The binder covers a mixed surface on the PTS Gat IIA protein of Lactobacillus: a helix with exposed hydrophobic side chains flanked by charges, and a neighboring set of largely polar loops.

Target sequence: MKNRILVSEAKNETLNSYQDAIKVTGQQFINEKMILPQYVDACIDREKEYPTGLELKNDMGIAIPHGNQKFVKESGISFLRLSQPVNFGLMSDATKQVSCKFVFNLALFEGEQQLNMLRQLMGLFRDEKFIDFISKSDLNSIQKFLTQKLVF

Starting binder, an 89-residue minibinder: DEELVKRLKDLLRRAAEAEDPEELLDEAFEVAIELVRRGYSIDHIVVIRKDKGGPEVLAVASNEPPEGAKRLRIRVSAGDDNEKVHVIV

The binder's second helix lies along the target's helix, setting Phe29 and Ile33 against its nonpolar face while Asp26 and Glu30 pair with the target's Arg119, and Arg37 with the target's Glu112. The binder's third strand and the loop after it reach toward the target's Met91, His66 and Arg46.

All structures and outcomes here are computational, predicted rather than measured. Each candidate carries mutations in the binder and is compared with the reference, the best design so far.

## Candidate 1

V60A with E64S is neither favored nor disfavored by the calculation. The binder's Ala60 still meets the target's Met91 but no longer reaches Met122, and Ser64 gives up the salt bridge to the target's Arg46. Extra packing along the binder's second helix may compensate. The starting design remains the reference.

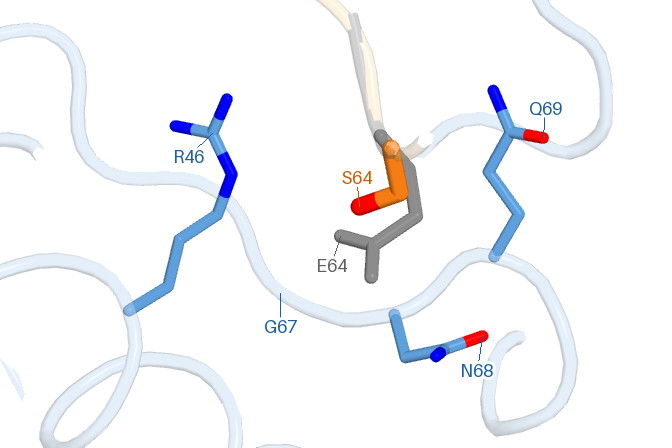
E64S near the target's Arg46, Gly67, Asn68 and Gln69, with the old side chain gray, the new one orange and target residues blue. Only one of the repeated predictions is pictured each time, with dashes for its possible hydrogen bonds; a bond that most other predictions lack is treated as absent in the text.

## Candidate 2

I42A, D51N, E56W and L58K together are strongly disfavored. The model cannot place this binder reliably, so there are no new contacts to read. In the reference, the binder's Ile42 rests on the target's Leu115, and the backbone of Leu58 hydrogen-bonds to the target's Arg126. Trimming that hydrophobic contact or bringing lysine near arginine could each hurt.

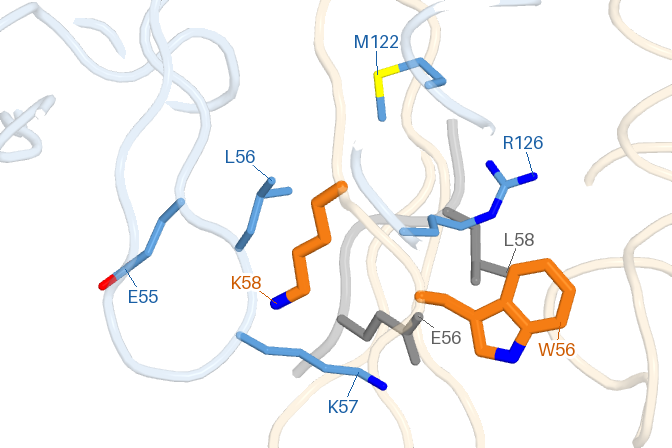
L58K and E56W, overlaid on the earlier pose, near the target's Met122 and Arg126.

## Candidate 3

With R37L and A59G, the calculation turns sharply against the design and finds no dependable pose. Leucine cannot reproduce the salt bridge from the binder's Arg37 to the target's Glu112. Ala59 only grazes the target's Met122, but glycine may loosen the binder's strand, so either mutation could be responsible.

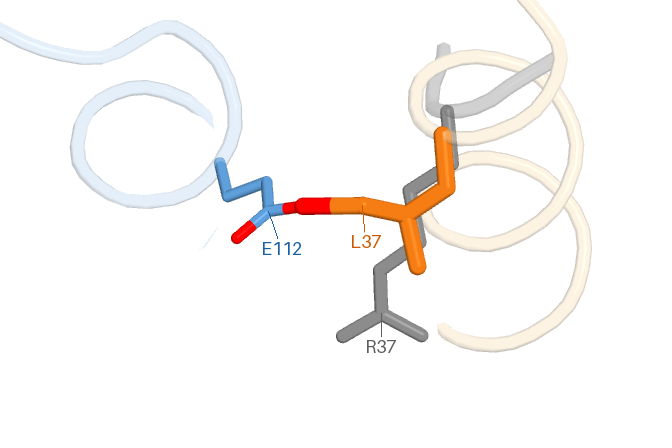
R37L beside the target's Glu112.

## Candidate 4

F29Y with E30D is favored, and becomes the reference. The binder's Tyr29 keeps phenylalanine's packing against the target's Leu118 and Arg119 and adds Leu115, while the shorter Asp30 still pairs with Arg119. The binder also shifts, giving its Glu56 a salt bridge to the target's Arg126 as Leu58 loses its backbone bond there. Broader coverage of the helix with charge pairing intact may explain the gain, though neither mutation is isolated.

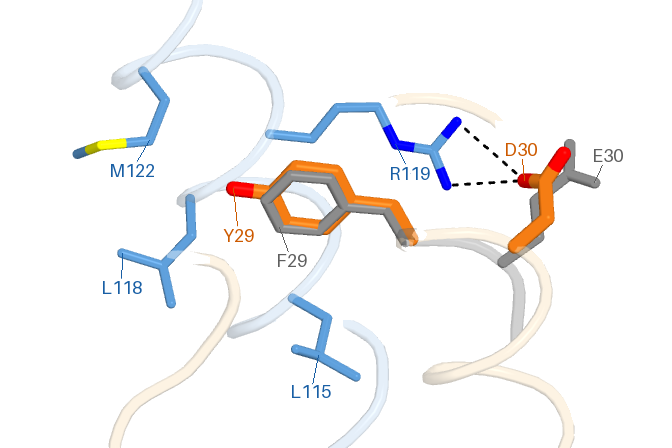
F29Y and E30D with the target's Leu115, Leu118, Arg119 and Met122.

## Candidate 5

The calculation heavily disfavors D30Y with R37F, and no trustworthy pose emerges. Aromatic rings replace the binder's partners for the target's Arg119 and Glu112. Losing salt bridges at both ends of the hydrophobic patch is a plausible cause.

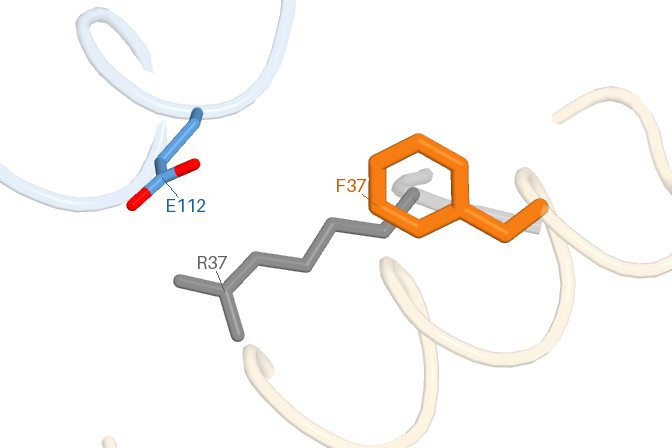
R37F, overlaid on the earlier pose, beside the target's Glu112.

## Candidate 6

Y29N and V60Y leave the outcome essentially unchanged. In a shifted pose, the binder's Asn29 gives up the target's Leu115 and Leu118 but hydrogen-bonds to Asn116. Where valine made only glancing contact, Tyr60 packs among the target's Ile64, His66, Met91, Leu118 and Met122 and hydrogen-bonds to Arg46. The binder's Glu22 also replaces Asp30 in pairing with the target's Arg119. Gains and losses apparently cancel, and candidate 4 stays the reference.

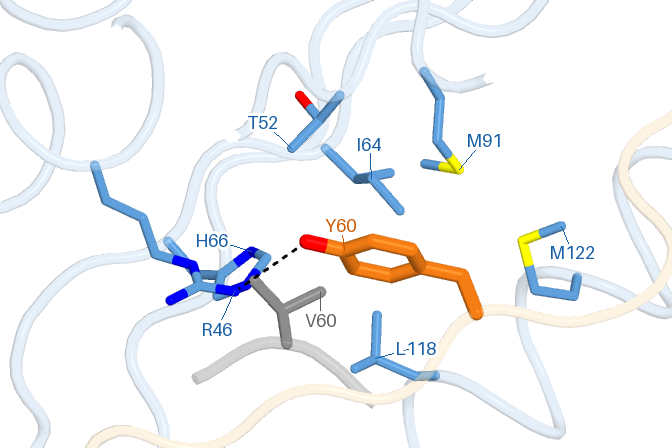
V60Y among the target's Arg46, Ile64, His66, Met91, Leu118 and Met122, with the old binder overlaid on the new pose.

## Candidate 7

D30W with N63D is disfavored by a wide margin. The binder's Trp30 merely brushes the target's Arg119, with which aspartate formed a salt bridge. Asp63 loses asparagine's packing on the target's Arg46 and Asn68 and forms no salt bridge, despite its charge. Both sites give up contacts with nothing evident in return.

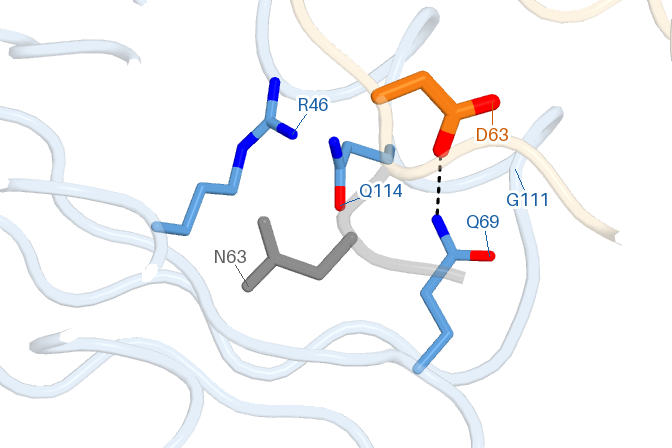
N63D near the target's Arg46, Gln69, Gly111 and Gln114, with the old binder overlaid on the new pose.

## Candidate 8

For D30P with I42L, the result is disfavored. The binder's Leu42 sits more closely on the target's Leu115, but Pro30 lets go of Arg119, and the shifted pose breaks the salt bridge to the target's Arg126. Proline also tends to distort a helix, which may outweigh the added packing.

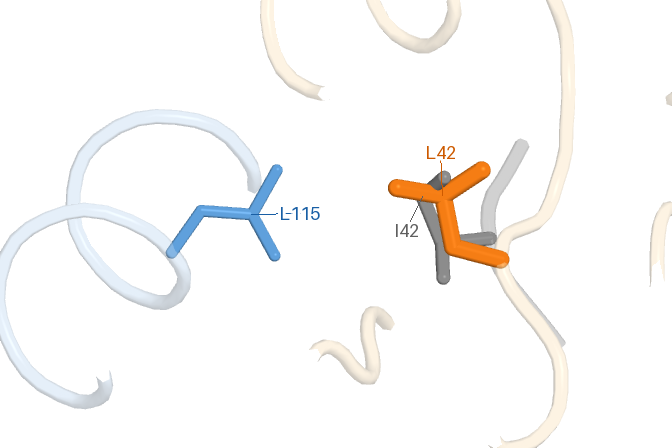
I42L beside the target's Leu115.

## Candidate 9

The calculation is indifferent to S62H with E64S. The binder's Ser62 has no stable partner in the reference, and histidine only skims the target's loops. Ser64 drops the salt bridge that glutamate makes, in this pose, to the target's Lys70. As in candidate 1, that charge appears dispensable. Neither mutation is kept.

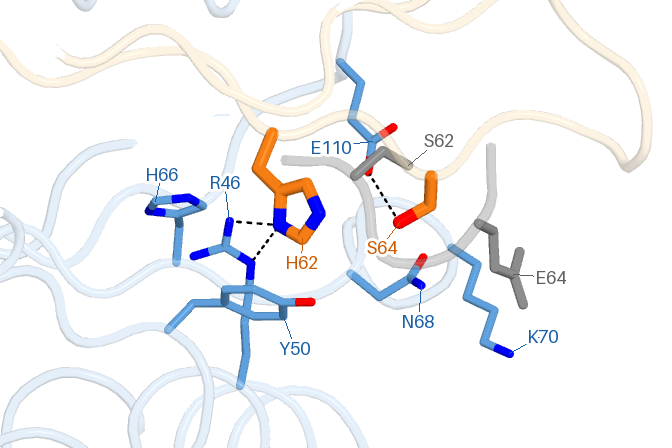
S62H and E64S near the target's Arg46, His66, Asn68, Lys70 and Glu110.

## Candidate 10

Combining I33M, R37Q, L58I and R73Q gives a disfavored design. The binder's Met33 retains the target's Glu112 and Leu115 and adds Asn116, while position 58 changes little. Gln37 still touches Glu112 but cannot form a salt bridge, and Gln73 loses arginine's hydrogen bond and packing with the target's Tyr50. The missing arginines are reasonable suspects.

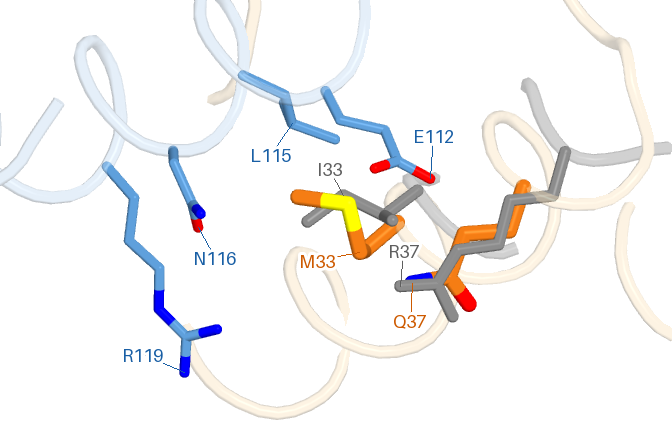
I33M and R37Q with the target's Glu112, Leu115, Asn116 and Arg119.

## Candidate 11

I33Q with L58I is disfavored by the calculation. The binder's Gln33 keeps the target's Leu115 but loses Glu112, and a polar amide probably suits that leucine less well than isoleucine does. The pose moves, so the binder holds the target's Arg126 through the backbone of Ile58 instead of the Glu56 salt bridge.

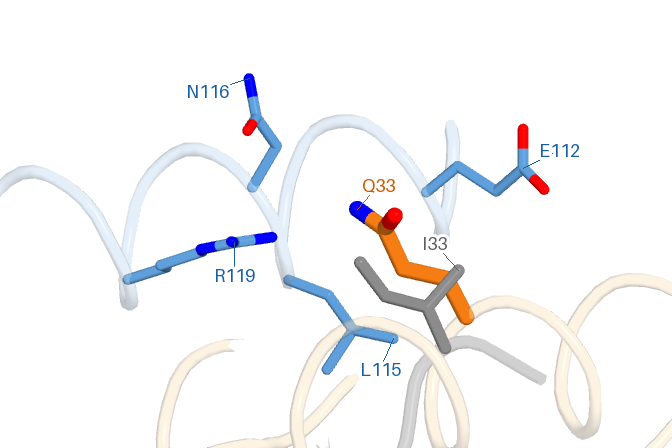
I33Q with the target's Glu112, Leu115, Asn116 and Arg119.

## Candidate 12

The calculation favors D43E, K50R, N63T and E64S together, making this the new reference. As the binder shifts, its longer Glu43 packs on and hydrogen-bonds to the target's Tyr50, which aspartate scarcely reached, and makes a backbone hydrogen bond with Arg46, although it lies near the like-charged Glu49. The binder's Thr63 leaves the target's Arg46 and Asn68 for Gly111 and Leu115. Ser64 trades the target's Lys70 for packing on Asn68 and Gln69 and hydrogen bonds to the latter, while Arg50 hardly touches the target.

E64S brought no gain in its earlier pairings, so the benefit probably depends on the other mutations and the closer fit of the loops.

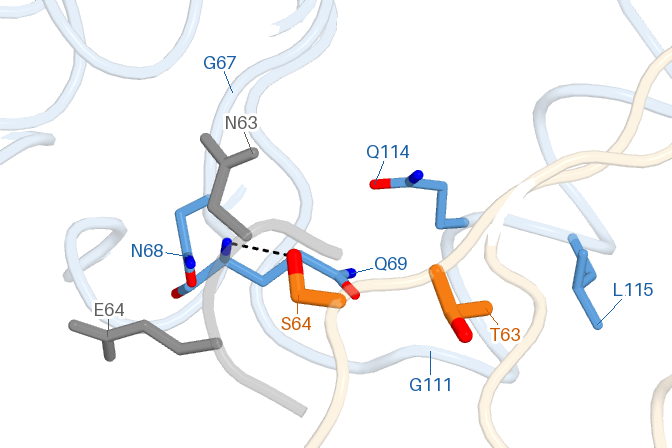
N63T and E64S near the target's Asn68, Gln69, Gly111 and Leu115, with the old binder overlaid on the new pose.

## Candidate 13

Y29Q, E43W, V60N and S62M are, as a group, strongly disfavored. The binder's Gln29 gains hydrogen bonds to the target's helix, and Trp43 preserves the contacts with the target's Arg46 and Tyr50. However, Asn60 loses the target's Met122, and Met62 cannot make serine's side-chain hydrogen bonds to His66 and Gln114. The binder's Asp30 and Ile33 also release the target's Arg119 and Leu115. These scattered losses may add up.

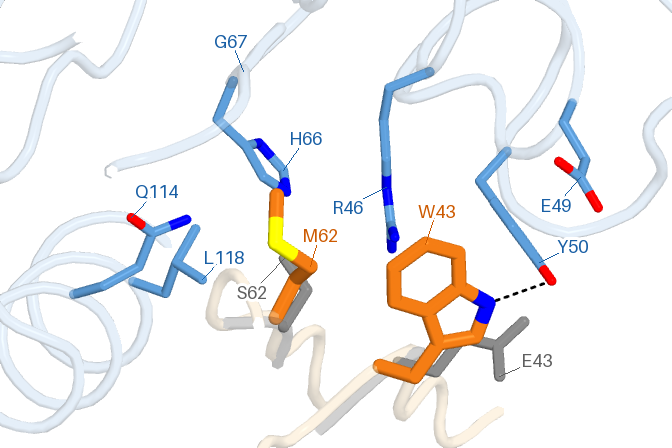
S62M and E43W near the target's Arg46, Glu49, Tyr50, His66 and Gln114.

## Candidate 14

D26S, I33G, L58M and S64N leave the design heavily disfavored. The binder's Ser26 reduces a salt bridge with the target's Arg119 to a hydrogen bond, and Gly33 removes most of the packing on Glu112 and Leu115. Met58 keeps the backbone bond to the target's Arg126, while Asn64 abandons Gln69 for Arg46, Gly67 and Glu110. The new loop contacts seem unable to offset the weakened helix contacts.

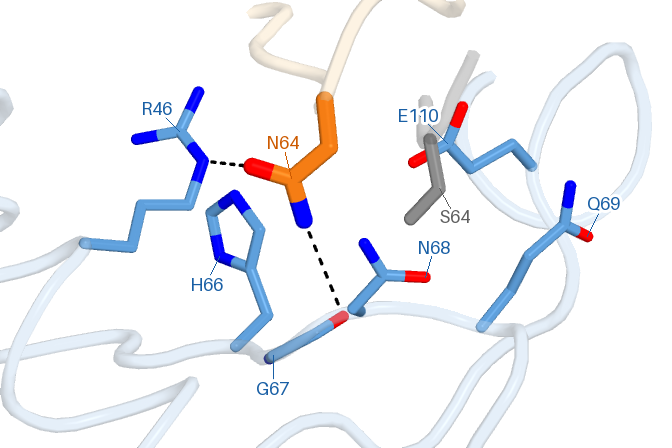
S64N among the target's Arg46, Gly67, Asn68, Gln69 and Glu110.

## Candidate 15

The calculation strongly disfavors I33L, A61S, T63A and S64H. The binder's Leu33 keeps isoleucine's partners, and position 61 remains marginal. Ala63 loses the target's Gly111 and Leu115, the bulkier His64 holds Asn68 but not Gln69, and the binder's Glu43 comes away from the target's Tyr50. Much of the loop fit seen in candidate 12 is undone, which likely explains the drop.

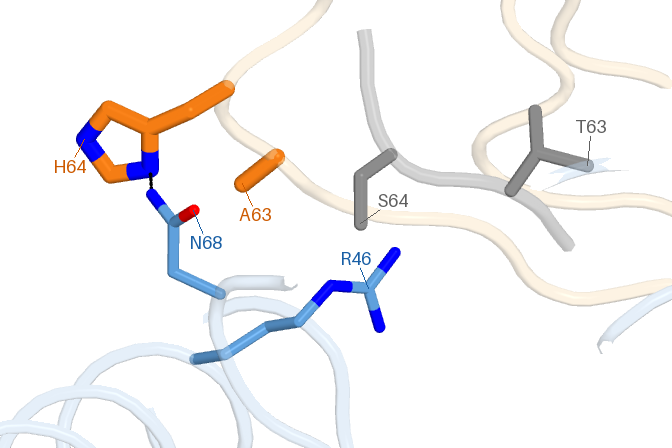
S64H and T63A near the target's Arg46 and Asn68, with the old binder overlaid on the new pose.

## What this target wants

Candidate 12 is the best design overall, carrying F29Y, E30D, D43E, K50R, N63T and E64S. The calculation favors it greatly over the start and predicts its interface with confidence.

Final binder: DEELVKRLKDLLRRAAEAEDPEELLDEAYDVAIELVRRGYSIEHIVVIRRDKGGPEVLAVASTSPPEGAKRLRIRVSAGDDNEKVHVIV

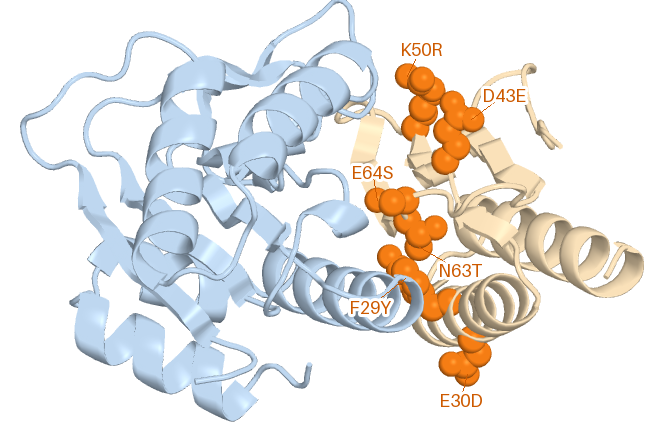
The final complex, with the target pale blue, the binder pale orange and side chains that differ from the start as orange spheres.

The predictions favor a hydrophobic center bracketed by complementary charges. The binder's Ile33 and Ile42 cover the target's Leu115, with Asp26 and Asp30 facing the target's Arg119 and Arg37 facing its Glu112. Every candidate that replaces Ile33, Arg37 or the acid at position 30 is disfavored, though always alongside other mutations. Binder positions 29 and 60 appear more flexible, with tyrosine and valine in the best design.

At the target's loops, the predictions favor the binder's Glu43 against the target's Tyr50, and small hydroxyl-bearing residues at binder positions 62 to 64, fitted against the target's His66, Gln114, Gly111 and Gln69. They argue against enlarging those serines once the loop is seated, putting glycine or proline in the contact helix, or trading the helix's salt bridges for hydrophobic bulk.